# Fitting a nanobody to a globin's helices

How do you cover a greasy patch of helix while satisfying the charged and polar side chains around it? That is the problem posed by this site on a globin from Limnobacter sp. CACIAM 66H1.

Target: MKSIRSFVAAIAIIMSIPLSAQAGSEKSLYEQLGGKESIRTVMDDFVVRLKADPRIGDQFAATNADRLASQLTDQVCEAAGGPCKYVGLDMKAAHAGMTITKAHFNALVEVLQVSMNAHSVPFDVQLEVLSMLAPMHRDVITVR

Starting nanobody: EVQLVESGGGLVQAGGSLRLSCVASGIDLSWGIQAWYRQPPGNERDWVATIVFELTFYADSVKGRFTVSRDNAKNTLYLQMNSLEPEDTATYYCWDFKHKIWGQGTLVTVSS

Here is the predicted structure of the unmutated complex.
């Protein structure tokens, strides 16, 4: 009595196997991220991971998660060429009075990469997003 | 003038090691994203490793054998290659993500 038909999930797997990362795309970064809803989904995941991280979570213990995710979404959306407008404080002003080390910043970058990877953001697209953080290090890191 | 210059390639026997250098001029590599790629003879350019700030990422074929690093004081990107195999034979290129520039490459030949 044979009841197994191989159902071909393999076709979907073949179609979705990631190729080697290649530079260059005609789509905007916003479109490559899947639009505002997709960005928000990644930011919600990022905020959850951020607040739970033993290296940096204490910096965000009192921060409202929904508000932070919303502000991060607008920031990424605008920077990626989307229709959003970030209206919050600049990075230096937003981090004034915080004790942020280089190690905290490195942990933040890692957590964001993990969140994007968990939501199937292509690696080259992850690099574009992470590249937006690189110039902010001087305004975010408050402890030398 | 902005440029990336690779060096350290050569002939090495299987199981050996090499350290590649990529010296940048006209741009600052610190706090950036850089990568190593390689082009085997007669093939397309393949991704090898990427450094994002202080995070590192590797192609499966080189994990555990290769290490990418950056010395910001020397403005130099490195690739330490250990346990080399004949399949690692290629021209190795460094790449700077921000400026979208390649080096001219350095040839690595691994003999069996």
């Amino acid at each position: 009595m044979k009841s197994i038909r191989s159902f071909v999930a393999a076709i979907a797997i073949i179609m979705s196997i990631p190729l080697s990362a290649q530079a260059g795309s005609e789509k905007s970064l916003y479109e490559q991220l899947g639009g505002k809803e997709s960005i928000r989904t990644v930011m919600d995941d990022f905020v959850v991971r951020l607040k739970a991280d033993p290296r940096i979570g204490d910096q965000f213990a009192a921060t409202n998660a929904d508000r932070l995710a919303s502000q991060l979404t607008d920031q990424v959306c605008e920077a990626a060429g989307g229709p959003c407008k970030y209206v919050g404080l600049d990075m230096k002003a937003a981090h004034a009075g915080m004790t942020i080390t280089k190690a905290h910043f490195n942990a933040l970058v890692e957590v964001l990469q993990v969140s994007m990877n968990a939501h199937s953001v292509p690696f080259d697209v992850q690099l574009e997003v992470l590249s937006m953080l690189a110039p902010m290090h001087r305004d975010v890191i408050t402890v030398r | 003038e902005v440029q990336l210059v690779e060096s350290g390639g050569g002939l090495v026997q299987a199981g050996g090691s090499l350290r590649l250098s990529c010296v940048a001029s006209g741009i600052d590599l610190s706090w950036g994203i850089q990568a190593w790629y390689r082009q085997p003879p007669g093939n397309e350019r393949d991704w090898v490793a990427t450094i994002v700030f202080e995070l590192t990422f590797y192609a499966d074929s080189v994990k555990g054998r290769f290490t990418v690093s950056r010395d910001n004081a020397k403005n130099t990107l490195y690739l330490q290659m250990n346990s080399l195999e004949p399949e690692d034979t290629a021209t190795y290129y460094c790449w700077d993500f921000k400026h979208k520039i390649w080096g001219q490459g350095t040839l690595v030949t691994v003999s069996s």

Every structure and binding effect here is computed rather than measured. Numbering is sequential along each chain, not an antibody scheme. Each round makes replacements in the best nanobody so far, called the reference.

## Round 1

How does changing aspartate 28 to serine and phenylalanine 97 to valine affect affinity?

Prediction: It probably falls sharply. In CDR3, Phe97 rests against target Leu127, Glu128 and Ser131, while CDR1's Asp28 has no steady partner. Valine may be too small, but the variant cannot be placed reliably, and neither replacement is isolated.

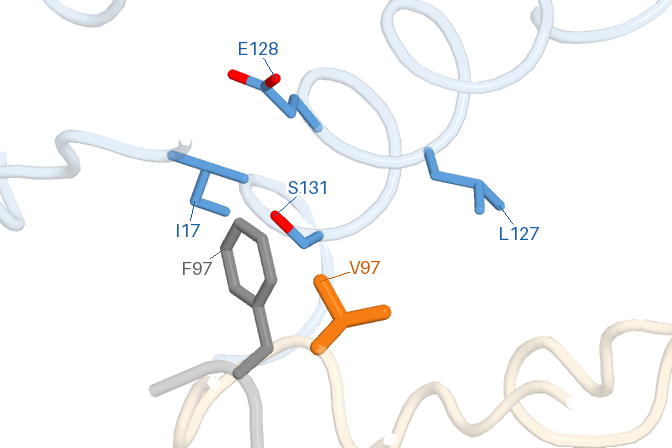
Phenylalanine 97 (gray) to valine (orange), with target Leu127, Glu128 and Ser131 (blue). In every panel, a dashed line is a polar contact in that particular model; some don't hold up in repeat predictions, and the text doesn't count them.

## Round 2

Would binding suffer on changing valine 52 to alanine?

Prediction: Yes, modelled binding weakens. This CDR2 valine touches target Leu130, which alanine no longer reaches. Binder Ile33 picks up that contact, apparently without compensating, and binder Phe97 loses some packing.

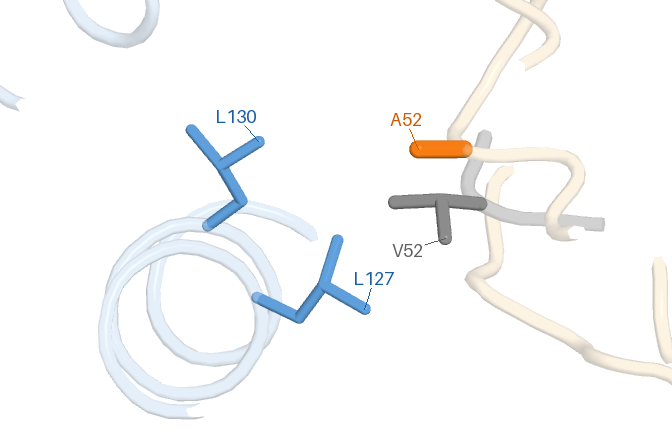
Valine 52 to alanine, with target Leu127 and Leu130.

## Round 3

How does valine 52 to tryptophan, with phenylalanine 97 to lysine, stack up against the reference?

Prediction: Far behind, with no dependable bound arrangement. Tryptophan may crowd target Leu130, and lysine may bring an unwelcome charge beside target Leu127.

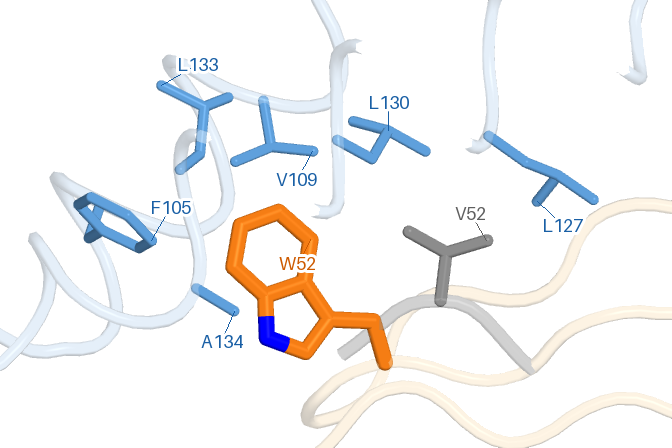
Valine 52 to tryptophan, with target Val109, Leu127 and Leu130.

## Round 4

Does changing threonine 50 to serine and glutamate 54 to aspartate hurt binding?

Prediction: Yes, a large loss is expected. In CDR2, Thr50 meets target Phe123, while Glu54 forms a salt bridge with target Lys102 and a hydrogen bond with Asn106. Both replacements remove a carbon and may lose reach, though the resulting complex is uncertain.

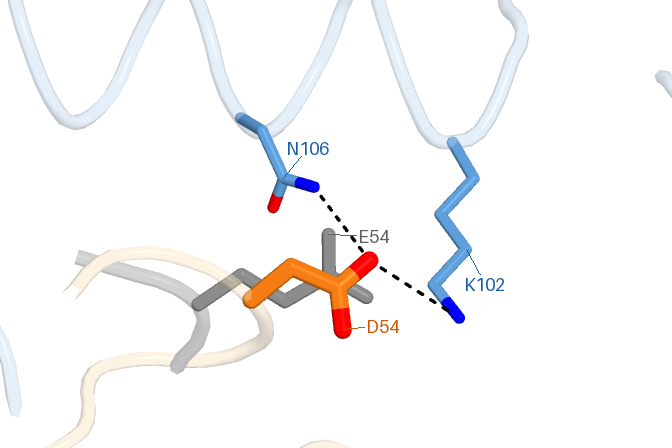
Glutamate 54 to aspartate, with target Lys102 and Asn106.

## Round 5

Does the nanobody hold on as well after changing tryptophan 47 to asparagine and lysine 100 to arginine?

Prediction: Yes, it likely holds better, and this becomes the reference. Framework Trp47 lies against target Phe123, which asparagine only grazes. In CDR3, arginine keeps lysine's salt bridge to target Glu128. These contacts do not explain the gain or show which replacement supplies it.

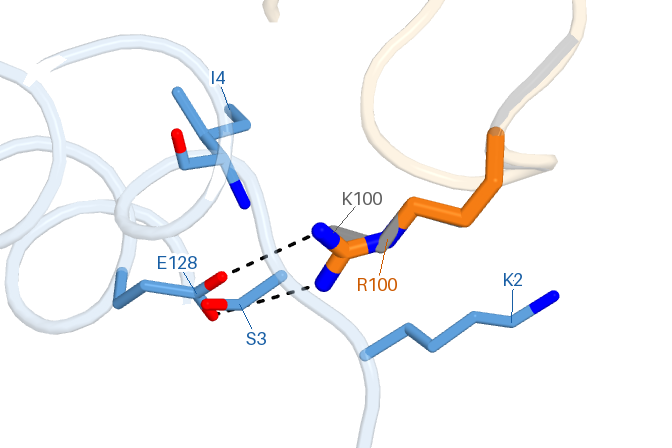
Lysine 100 to arginine, old binder overlaid on the new pose, with target Ile4 and Glu128.

## Round 6

What does phenylalanine 97 to isoleucine do to affinity?

Prediction: It probably raises it, and the replacement is kept. Isoleucine touches the same target residues, Leu127, Glu128 and Ser131, so its branched shape may simply fit this helix better than a flat ring.

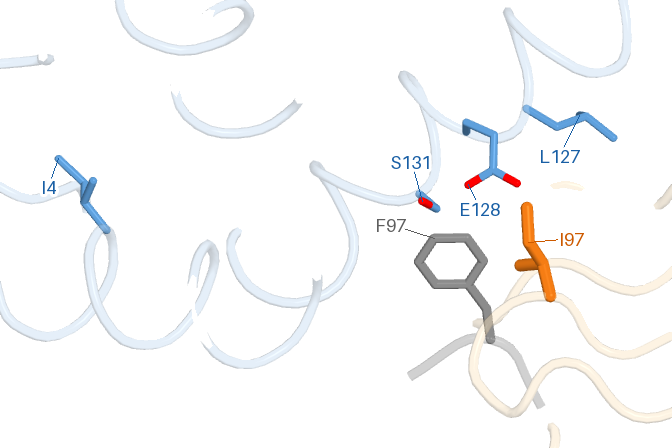
Phenylalanine 97 to isoleucine, with target Leu127, Glu128 and Ser131.

## Round 7

Would valine 52 to isoleucine cost any binding?

Prediction: Yes, computed binding drops steeply, although isoleucine keeps target Leu130 and adds Leu127. Since alanine also loses, the space may be closely matched to valine.

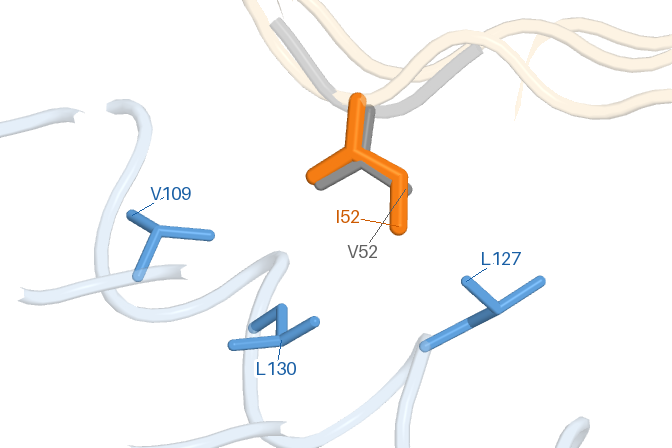
Valine 52 to isoleucine, with target Val109, Leu127 and Leu130.

## Round 8

Where does phenylalanine 53 to leucine stand against the reference?

Prediction: Behind it. In the reference, this CDR2 ring nestles among target Phe105, Val109, Leu133 and Ala134. Leucine loses Leu133 and Ala134, suggesting that it cannot span the whole hydrophobic patch.

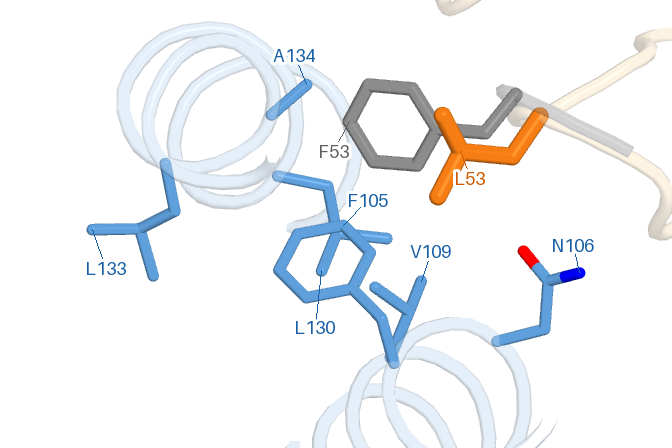
Phenylalanine 53 to leucine, with target Phe105, Val109, Leu133 and Ala134.

## Round 9

Is there any harm in pairing phenylalanine 53 to leucine with isoleucine 97 to leucine?

Prediction: Yes, binding is expected to suffer. Binder Leu53 retains only target Phe105, and Leu97 lets go of target Glu128. Both positions stay hydrophobic, so shape seems to matter too.

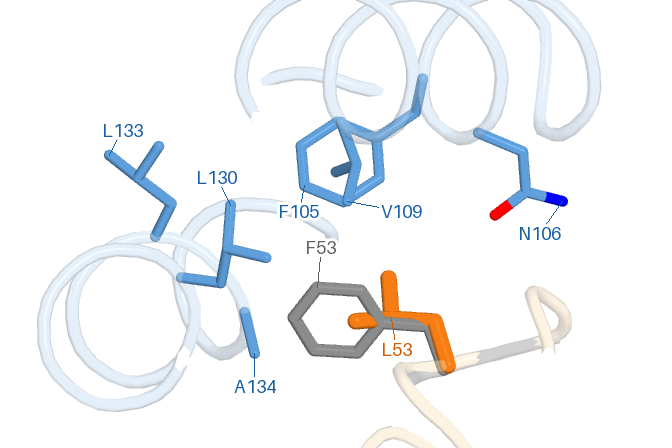
Phenylalanine 53 to leucine, with target Phe105, Val109 and Leu133.

## Round 10

Is the grip as good after changing phenylalanine 53 to glutamate and glutamate 54 to tyrosine?

Prediction: No, it is likely far weaker, and no convincing complex emerges. Glutamate would put a charge in the hydrophobic patch, while tyrosine cannot form the salt bridge to target Lys102.

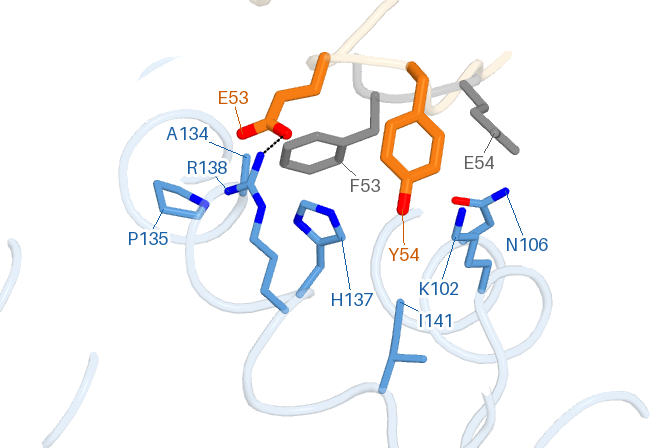
Phenylalanine 53 to glutamate and glutamate 54 to tyrosine, with target Lys102, Asn106 and His137.

## Round 11

How does phenylalanine 53 to serine change affinity?

Prediction: It probably lowers it greatly, leaving the nanobody's placement unresolved. Small, polar serine presumably cannot replace the ring's broad contact around target Phe105 and Leu133.

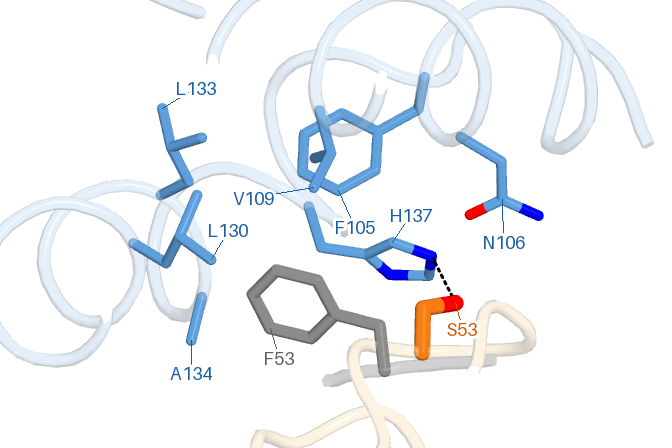
Phenylalanine 53 to serine, with target Phe105, Val109 and Leu133.

## Round 12

Would binding suffer with threonine 50 to tyrosine?

Prediction: Yes, modelled binding suffers badly. Tyrosine keeps threonine's contacts with target Phe123 and Leu127, reaches Leu130, and hydrogen bonds to Gln113 and Gln126. But the nanobody shifts, and its Glu54 loses the hydrogen bond to target Asn106. The added bulk may disturb the wider fit.

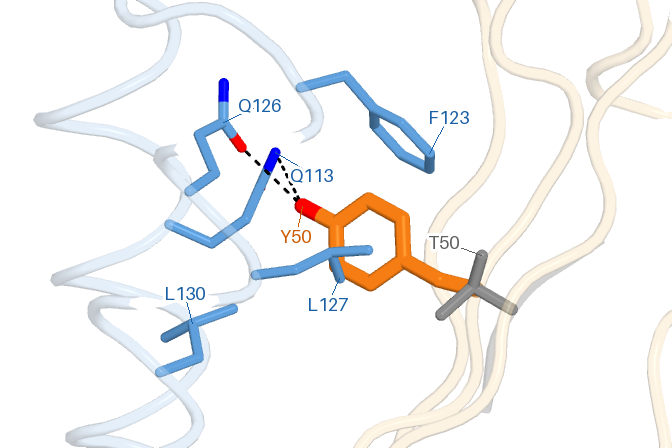
Threonine 50 to tyrosine, with target Gln113, Phe123 and Gln126.

## Round 13

How does glutamate 54 to aspartate, plus isoleucine 97 to serine, compare with the reference?

Prediction: Far behind. Aspartate still bonds to target Asn106 but loses the Lys102 salt bridge, while serine trades isoleucine's packing for a hydrogen bond to target Ser131. Binder Val52 also leaves target Leu130. Any of these losses could contribute.

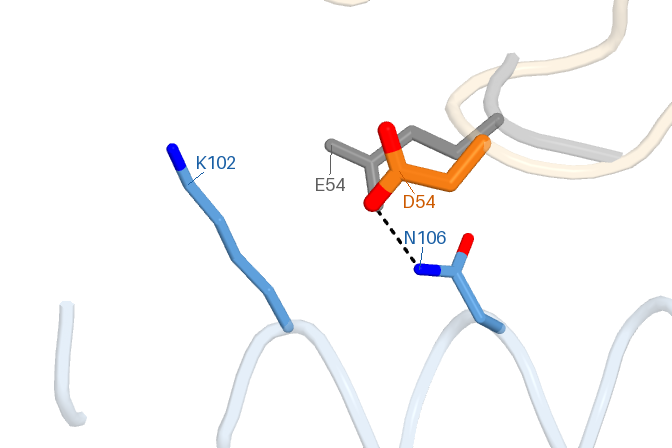
Glutamate 54 to aspartate, with target Lys102 and Asn106.

## Round 14

Does it hurt to change lysine 98 to methionine and arginine 100 to threonine?

Prediction: Yes, computed binding is much weaker. In CDR3, methionine reaches target Ala134 where lysine had no lasting contact, but threonine gives up the salt bridge to target Glu128. Binder Glu54's bridge to target Lys102 also disappears. The new packing seems a poor exchange.

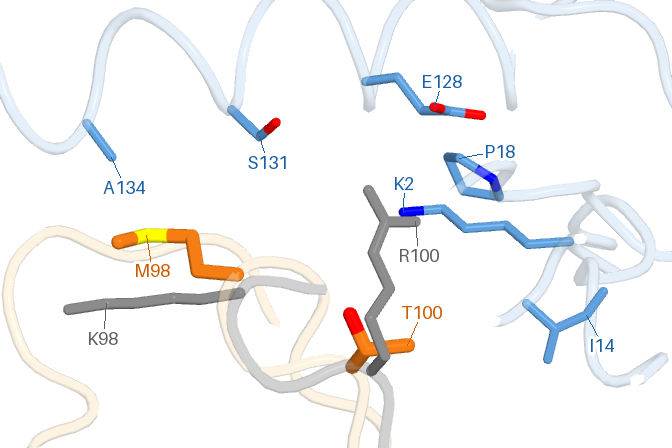
Lysine 98 to methionine and arginine 100 to threonine, with target Glu128 and Ala134.

## Round 15

Does the nanobody hold on as well with glutamate 54 to leucine?

Prediction: No, its expected hold is far weaker. Leucine touches target Asn106 but can neither hydrogen bond to it nor pair with Lys102. This lone replacement is the clearest sign that those polar links matter.

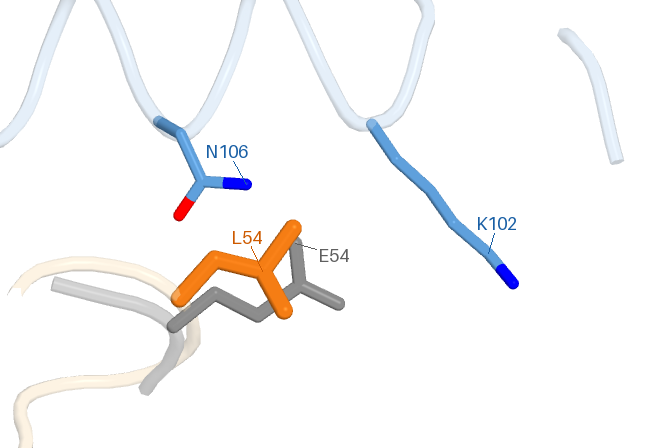
Glutamate 54 to leucine, with target Lys102 and Asn106.

## Round 16

What happens to affinity with threonine 50 to phenylalanine and glutamate 54 to tryptophan?

Prediction: It probably plunges. Phenylalanine adds target Gln126 and Leu130 to threonine's contacts, while tryptophan lies against target Lys102 and Asn106 without glutamate's polar bonds. Binder Phe53 loses target Val109 and Leu133, and contacts gained elsewhere apparently cannot compensate.

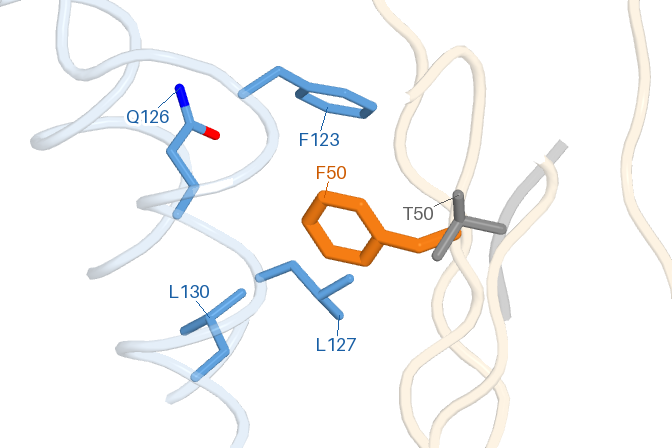
Threonine 50 to phenylalanine, with target Phe123, Gln126, Leu127 and Leu130.

## Round 17

Would binding suffer on changing phenylalanine 53 to tyrosine and threonine 56 to leucine?

Prediction: No, modelled binding improves, and both are kept. Tyrosine preserves the ring's contacts and adds hydrogen bonds to the target backbone at Leu130 and Ala134. That is a plausible cause, since CDR2 position 56 has no steady target contact before or after, but neither replacement is tested alone.

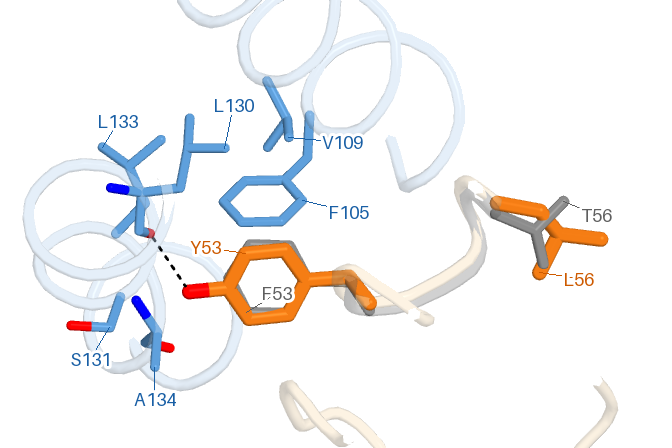
Phenylalanine 53 to tyrosine and threonine 56 to leucine, with target Phe105, Leu130 and Ala134.

## What this target wants

The best design carries Asn47, Tyr53, Leu56, Ile97 and Arg100 from rounds 5, 6 and 17. It is predicted to bind far better than the start, with a confidently modelled interface.

Final nanobody: EVQLVESGGGLVQAGGSLRLSCVASGIDLSWGIQAWYRQPPGNERDNVATIVYELLFYADSVKGRFTVSRDNAKNTLYLQMNSLEPEDTATYYCWDIKHRIWGQGTLVTVSS

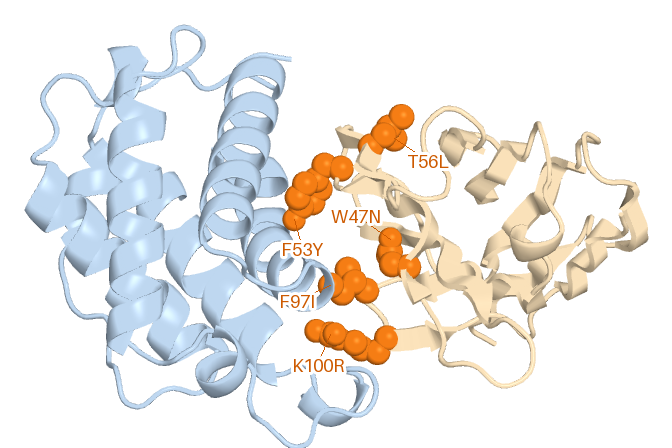
The final complex, with the target pale blue, the binder pale orange and the changed side chains as orange spheres.

The predictions favor a closely fitted hydrophobic center. Binder position 53 prefers an aromatic ring, tyrosine in the best design, against target Phe105, Val109, Leu133 and Ala134. Valine suits position 52, isoleucine suits 97, and compact threonine suits 50. Binder Trp31, Ile33, Tyr37, Leu55 and Phe57 also touch the target, but their preferences are untested.

Around that center, the predictions favor complementary charges: glutamate at 54 for target Lys102 and Asn106, and a positive side chain at 100 for target Glu128. They argue against losing those pairings, removing the ring at 53, resizing 52 or putting a ring at 50, even when the larger side chain makes new contacts.